# Design review: a minibinder for an acidic site on an ABC transporter

This site posed a problem of mixed chemistry: aspartates and glutamates crowded a helix and a neighbouring strand, with a few hydrophobic side chains among them. Burying carboxylates costs them their water, so a binder had to offer polar partners or leave them exposed. The target was an ABC transporter from Pseudomonadota, possibly a single domain of it, and the binder had 94 residues.

Target sequence: MKYQLVIQFPEHIYGDLDWIAEMEDRIDESLIDAEIDGHDIGNGEVNIFIHANNPINSFEVVKDILEGENIVLEGIKAAYRELSSDHYIPLWPENLVDFKVV

Starting binder: QKTGEESTLRVLIPIEDLVGKSERKITAHIVKPIWENAPKLFPDDPEAGKKLRVDKEGIKLGKSPLPIEVTVLGVVSKDDKEYLELELKPRLVN

Here is the predicted structure of the unmutated complex.
């Protein structure tokens, strides 16, 4: 895999480890040419890490799953980077300019 | 003997809570007591209660790159229920 995709959730809403596991299972079932790498929790964040060759396509898969669960995408962030780089390219929301994993 | 294991925790997880669960959901049952008891596992690390990571290398707390050691001690029967007994401890050396 060439990229890391990160889906970032607010901890105060989504900081439930059972929910994170369920979401990873749902995402993993639908991912193509990508795999779940893991997650973290803390410092106000929940991050799901995905290794992917096409992170934009992988994010569309994740977005469809979240919408199917009636999760409002407001407050959720997504970005990707080359695995060899620490520079994130923002994906969501459309006006996102800065992204980091704390 | 618990010499050098002051930060070690033992937990019982009802086996019925694990039946039919995916590997990730089973891991979540193990991760919960680690996350809830992070200050006890690393009493001298103020960062241990701030961040938890789960990946293919294991369960990690704070800024430590080293995973938490999880050991299955066996099955314990109590009140006609079966429990998985786990020992949780910080990895002691690199």
């Amino acid at each position: 895999m060439k990229y890391q995709l990160v889906i970032q959730f607010p901890e105060h809403i989504y900081g439930d480890l059972d929910w994170i596991a369920e979401m990873e299972d749902r995402i993993d079932e639908s991912l193509i040419d990508a795999e779940i790498d893991g997650h973290d929790i803390g410092n106000g964040e929940v991050n799901i890490f995905i290794h992917a060759n096409n992170p934009i396509n992988s994010f569309e898969v994740v977005k469809d799953i979240l919408e199917g669960e009636n999760i409002v995408l407001e407050g959720i962030k997504a970005a990707y980077r080359e695995l060899s780089s620490d520079h994130y390219i923002p994906l969501w929301p459309e006006n996102l300019v800065d992204f980091k994993v704390v | 003997q618990k010499t050098g294991e002051e930060s070690t925790l033992r937990v019982l997880i009802p086996i019925e809570d694990l039946v039919g669960k995916s590997e990730r959901k089973i891991t979540a049952h193990i991760v919960k007591p680690i996350w809830e008891n992070a200050p006890k596992l690393f009493p001298d690390d103020p960062e241990a209660g701030k961040k938890l990571r789960v990946d293919k290398e294991g369960i990690k707390l704070g800024k430590s790159p080293l995973p938490i050691e999880v050991t299955v001690l066996g099955v314990v029967s109590k009140d006609d229920k079966e429990y998985l007994e786990l020992e949780l401890k910080p990895r002691l050396v690199n």

All structures and effects on binding came from computation, not experiment. Each variant was made from the best design so far, called the parent, and compared with it. Edited positions always belong to the binder.

## 1. Arginine in place of Lys50

With arginine in place of Lys50, the binder was predicted to hold the target about as firmly. This loop residue bonded to target Asn43 backbone to backbone, which either side chain allowed. The starting design remained the parent.

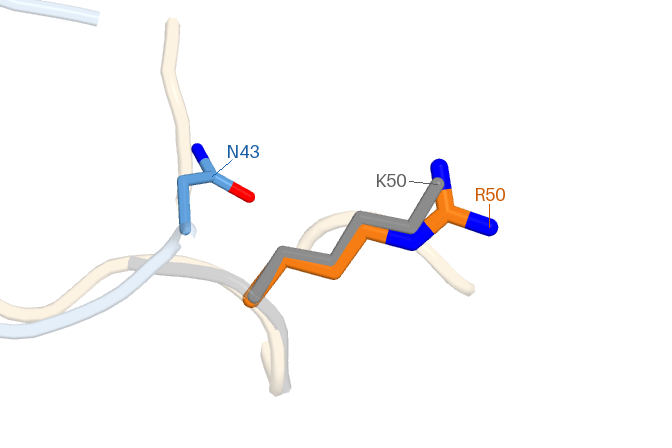
Arginine in place of Lys50 near target Asn43, with the old side chain gray, the new one orange and target residues blue. Each close-up shows one of several predicted models, with close polar atoms joined by dashes; a bond that most other predictions lack is treated as absent in the text.

## 2. Phenylalanine in place of Val31

Phenylalanine in place of Val31, in the first helix, shifted predicted binding unfavorably. Valine had rested against target Leu17, whereas the ring only grazed it, suggesting that the extra bulk fitted poorly. The edit was dropped.

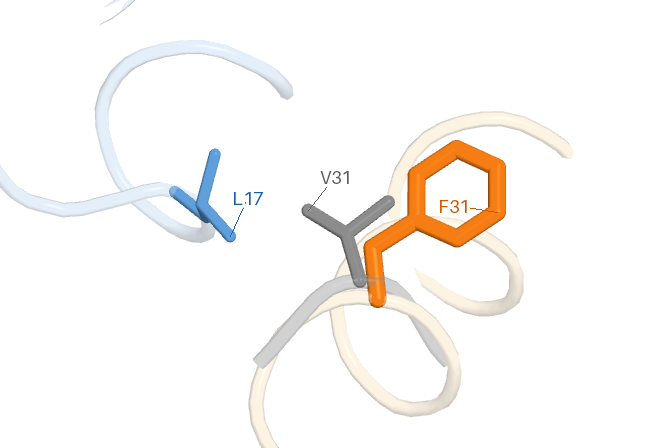
Phenylalanine in place of Val31, with target Leu17.

## 3. Lysine in place of Arg24, arginine in place of Lys25

For lysine in place of Arg24 with arginine in place of Lys25, the computed call was that binding went down. Lys24 kept the salt bridges to target Asp25 and Asp28 but lost arginine's packing against Ala21 and Asp28. Arg25 traded a bridge to target Glu22 for one to Asp18. Preserving charge was apparently insufficient, and neither helix edit was kept.

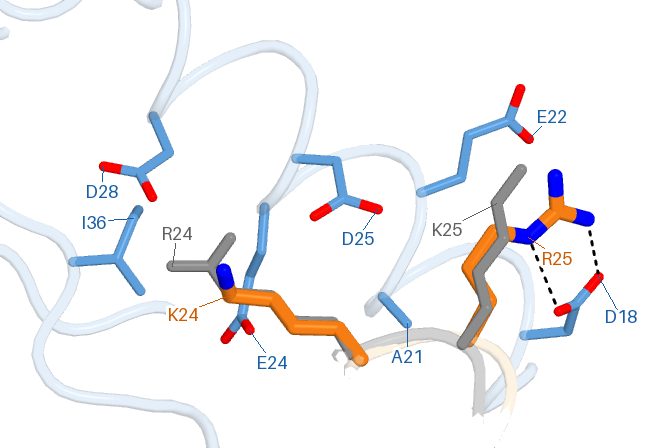
Lysine in place of Arg24 and arginine in place of Lys25, with target Asp18, Glu22, Asp25 and Asp28.

## 4. Leucine in place of Arg24, tyrosine in place of Val31

The variant with leucine in place of Arg24 and tyrosine in place of Val31 showed greatly reduced predicted binding. It could not be placed reliably on the target, so its contacts were unknown. Leucine could not replace arginine's salt bridges, and tyrosine may have fitted poorly beside target Leu17. Both were discarded.

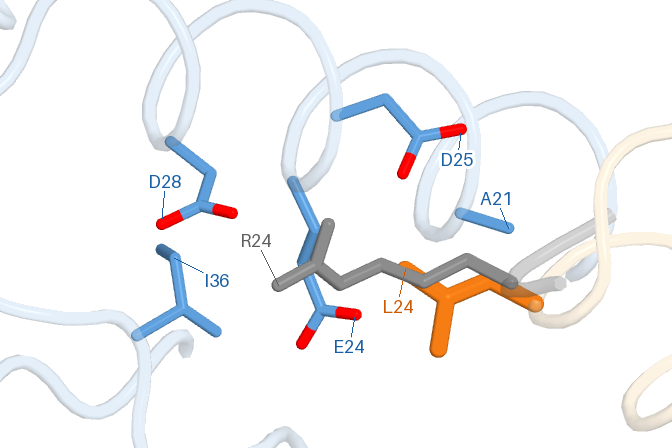
Leucine in place of Arg24, with target Glu24, Asp25 and Asp28.

## 5. Glutamine in place of Lys25

With glutamine in place of Lys25, the modelled grip was tighter than before. The salt bridge to target Glu22 disappeared, and glutamine only brushed target Ala21 and Asp25. Further along the helix, binder Lys32 gained contact with target Leu17 and a bridge to Asp18, so the benefit may have been indirect. This variant became the parent.

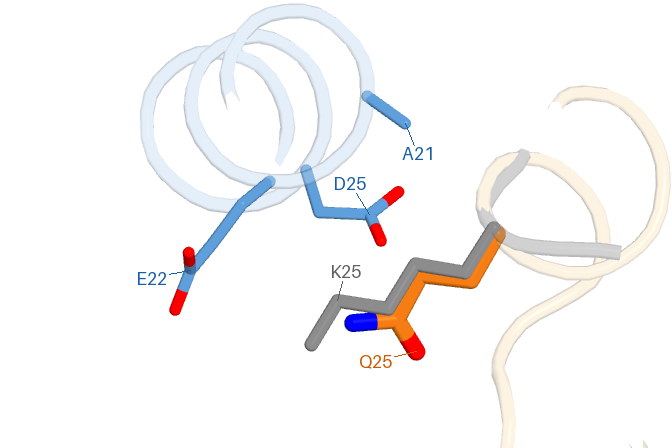
Glutamine in place of Lys25, with target Ala21, Glu22 and Asp25.

## 6. Lysine in place of His29

With lysine in place of His29, the binder was predicted to hold the target less firmly. Histidine had made no lasting contact, while lysine reached from the helix to bridge to target Asp18, and binder Lys32 added a bridge to Asp16. These gains did not explain the decline, and the edit was dropped.

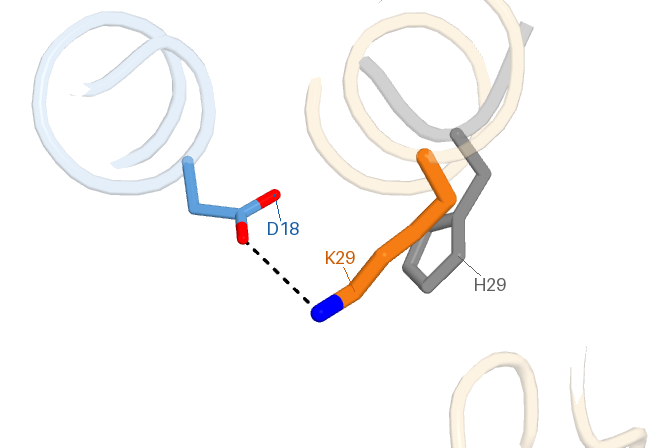
Lysine in place of His29, with target Asp18.

## 7. Methionine in place of Leu52, glutamate in place of Pro67

Methionine in place of Leu52, together with glutamate in place of Pro67, shifted predicted binding favorably. In the second strand, Met52 kept the backbone bond and packing with target Ile41 and also reached Leu17. Position 67, in the fourth strand, had no persistent target contact before or after. Binder Lys32 gained a bridge to target Asp16, while Val31 eased away from target Leu17. Neither edit could be credited alone, and both entered the new parent.

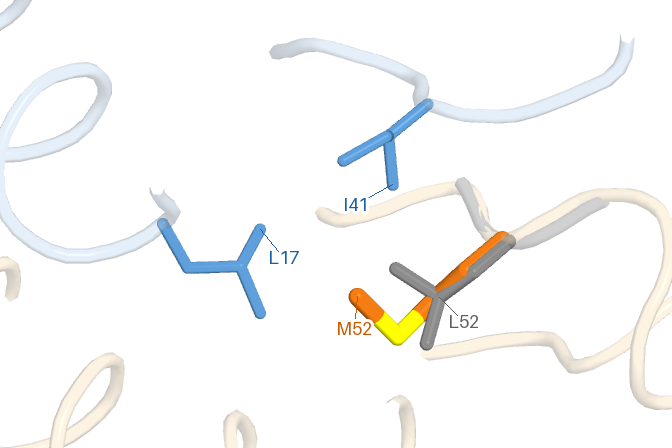
Methionine in place of Leu52, with target Leu17 and Ile41.

## 8. Isoleucine in place of Val31, glutamate in place of Lys32

For isoleucine in place of Val31 with glutamate in place of Lys32, the computed call was flat binding. Ile31 skimmed target Leu17 as valine had. Glu32 still leaned on Leu17 but lost the bridges to target Asp16 and Asp18. Binder Lys21 picked up Asp18, perhaps compensating. The parent stood.

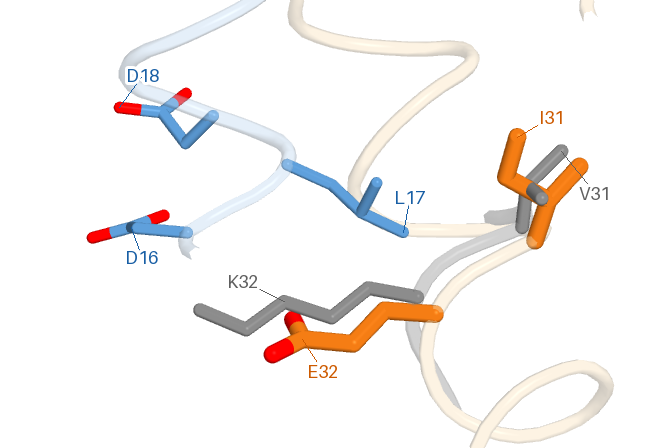
Isoleucine in place of Val31 and glutamate in place of Lys32, with target Asp16, Leu17 and Asp18.

## 9. Asparagine in place of Asp55

The variant with asparagine in place of Asp55 showed essentially unchanged predicted binding. Both strand residues only brushed target Asp37 and Gly38, probably too lightly for the charge to matter. The edit was not kept.

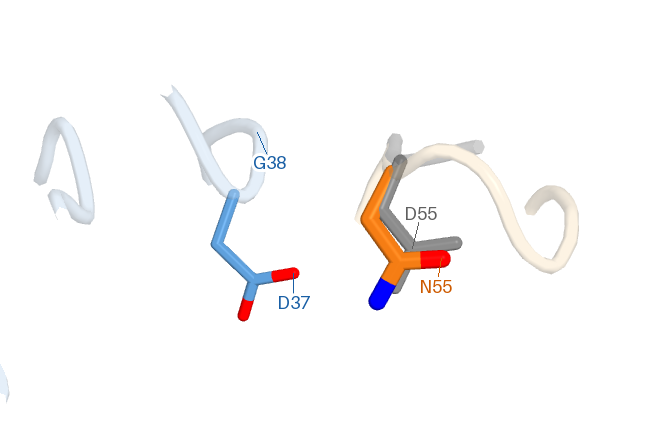
Asparagine in place of Asp55, with target Asp37 and Gly38.

## 10. Asparagine in place of Arg24, threonine in place of Arg53

With asparagine in place of Arg24 and threonine in place of Arg53, the modelled grip was no tighter or looser. Asn24 replaced salt bridges with hydrogen bonds to target Glu24, Asp25 and the Ala21 backbone. Thr53 stayed against target Asp40 but lost Asp37 and Phe49. Neutral hydrogen bonding could apparently substitute for charge at position 24. The parent was retained.

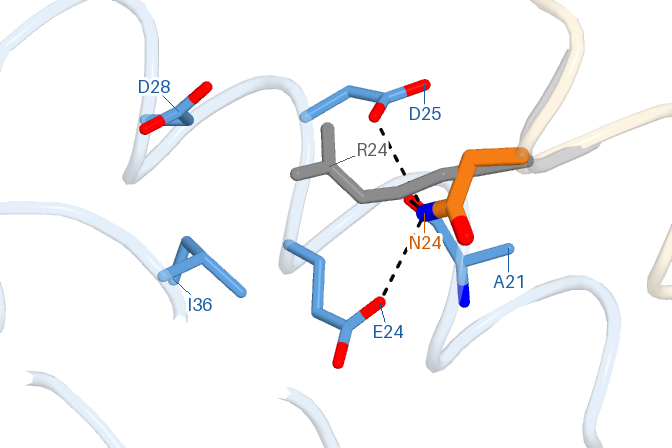
Asparagine in place of Arg24, with target Ala21, Glu24, Asp25 and Asp28.

## 11. Valine in place of Met52, isoleucine in place of Arg53

With valine in place of Met52 and isoleucine in place of Arg53, the binder was predicted to hold about as firmly. Val52 preserved the backbone bond and the contacts with target Leu17 and Ile41, while Ile53 retained only target Asp40. Branched side chains generally suit strands, which may explain the tolerance. Neither edit was adopted.

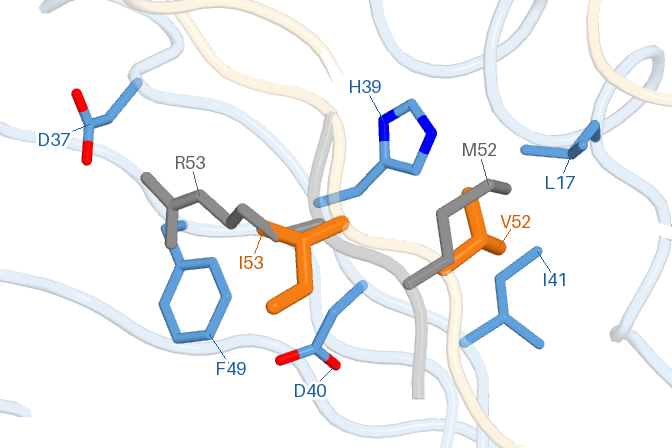
Valine in place of Met52 and isoleucine in place of Arg53, with target Leu17, Asp40 and Ile41.

## 12. Glutamine in place of Arg53

Glutamine in place of Arg53 left predicted binding about where it was. The bridge to target Asp37 and contact with Phe49 vanished, leaving light touches on His39 and Asp40. This single edit suggested that arginine's contacts contributed little overall. The parent stood.

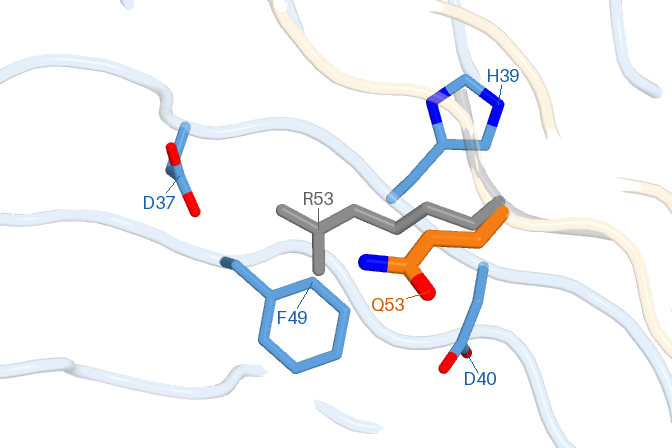
Glutamine in place of Arg53, with target Asp37, His39, Asp40 and Phe49.

## 13. Arginine in place of Lys32, isoleucine in place of Val54

For arginine in place of Lys32 with isoleucine in place of Val54, the computed call was flat. Arg32 kept target Leu17 and Asp18 but released Asp16. Ile54 reproduced valine's backbone bond and packing with target His39. Both edits largely conserved the chemistry, and neither was carried forward.

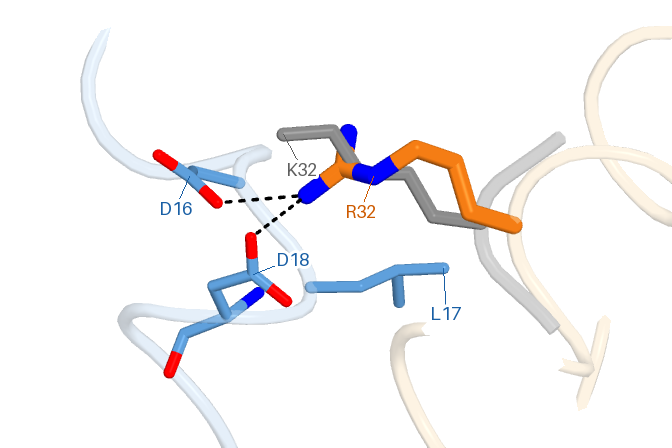
Arginine in place of Lys32, with target Asp16, Leu17 and Asp18.

## 14. Leucine in place of Met52

The variant with leucine in place of Met52 showed much the same predicted binding. The restored leucine touched target Leu17 and Ile41 and kept the backbone bond. Methionine thus seemed unnecessary for the gain in variant 7, pointing tentatively to binder Glu67, although no direct contact explained it. The parent kept Met52.

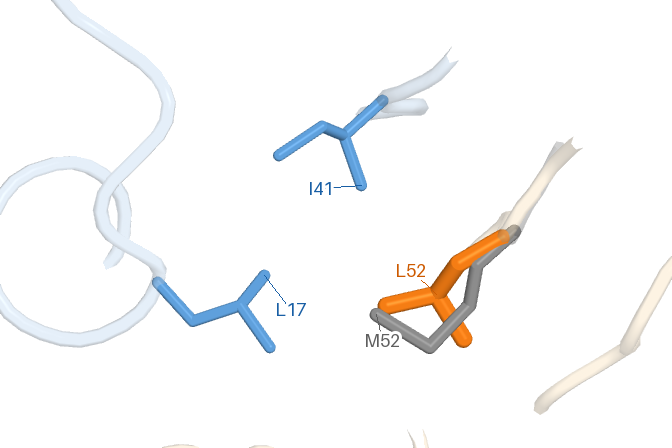
Leucine in place of Met52, with target Leu17 and Ile41.

## 15. Tryptophan in place of Ser22, glutamine in place of Arg24

With tryptophan in place of Ser22 and glutamine in place of Arg24, the modelled grip was looser. Trp22 lost the loop's hydrogen bond to target Asp25 and found no steady partner. Gln24 exchanged arginine's salt bridges for hydrogen bonding to Asp25 alone. The thinner polar network was a plausible cause, and both edits were dropped.

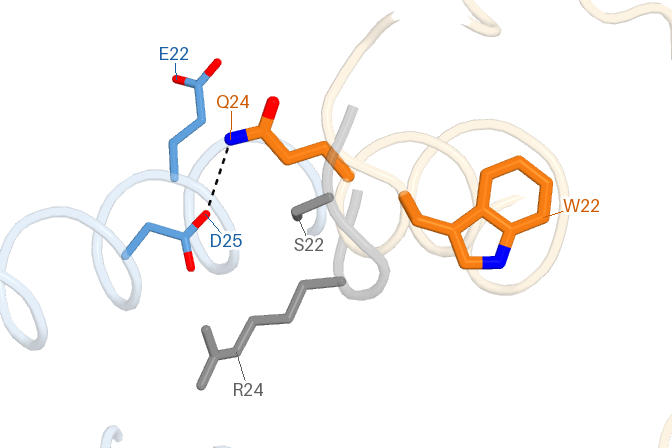
Tryptophan in place of Ser22 and glutamine in place of Arg24, with target Glu22 and Asp25 and the old binder laid onto the new pose.

## 16. Isoleucine in place of Lys32, serine in place of Val54

With isoleucine in place of Lys32 and serine in place of Val54, the binder was predicted to hold less firmly. Ile32 kept target Leu17 but lost the bridges to Asp16 and Asp18. Ser54 retained its contacts with target His39, while binder Trp35 and Lys51 slipped off target Gly42. Serine's smaller nonpolar surface or isoleucine's proximity to the acids may have been responsible. Neither was kept.

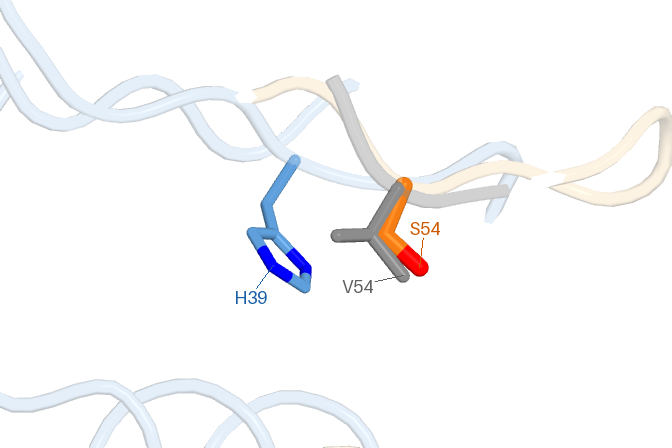
Serine in place of Val54, with target His39.

## What the target wanted from a binder

The best design was variant 7, which carried Gln25, Met52 and Glu67 and was predicted to bind better than the start.

Final binder: QKTGEESTLRVLIPIEDLVGKSERQITAHIVKPIWENAPKLFPDDPEAGKKMRVDKEGIKLGKSPLEIEVTVLGVVSKDDKEYLELELKPRLVN

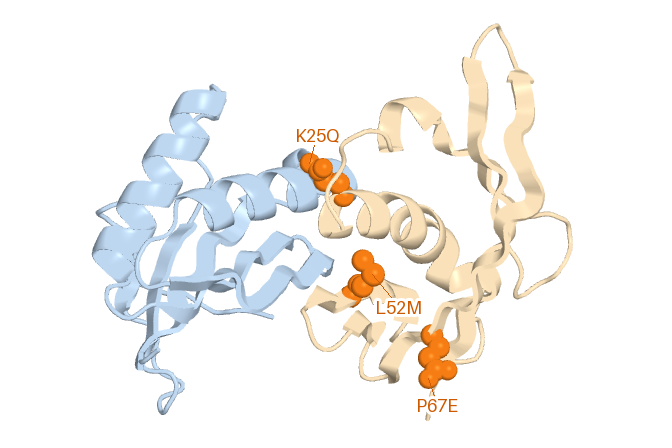
The final complex, with the target pale blue, the binder pale orange and side chains differing from the start as orange spheres.

The predictions favored backbone pairing of binder positions 50, 52 and 54 with target Asn43, Ile41 and His39. Methionine, leucine or valine served at 52, and valine or isoleucine at 54. Binder Ala28, Trp35 and Met52 covered target Leu17, while binder Lys51 bridged to target Asp40 and Glu45. Positions 28, 35 and 51 were never varied, so their preferences remained untested.

Against the acidic helix, the predictions favored hydrogen-bond donors: Ser22, and arginine or possibly asparagine at 24. Glutamine was preferred to lysine at 25. Position 32 touched target Leu17 and accepted long side chains of either charge in paired edits, while position 53 was permissive.

The predictions argued against an aromatic ring at 31, lysine at 29 and, less certainly because those edits came in pairs, bulky hydrophobic residues at 22 and 24 or isoleucine at 32 with serine at 54. Despite the target's acidity, additional salt bridges were no reliable route to stronger predicted binding.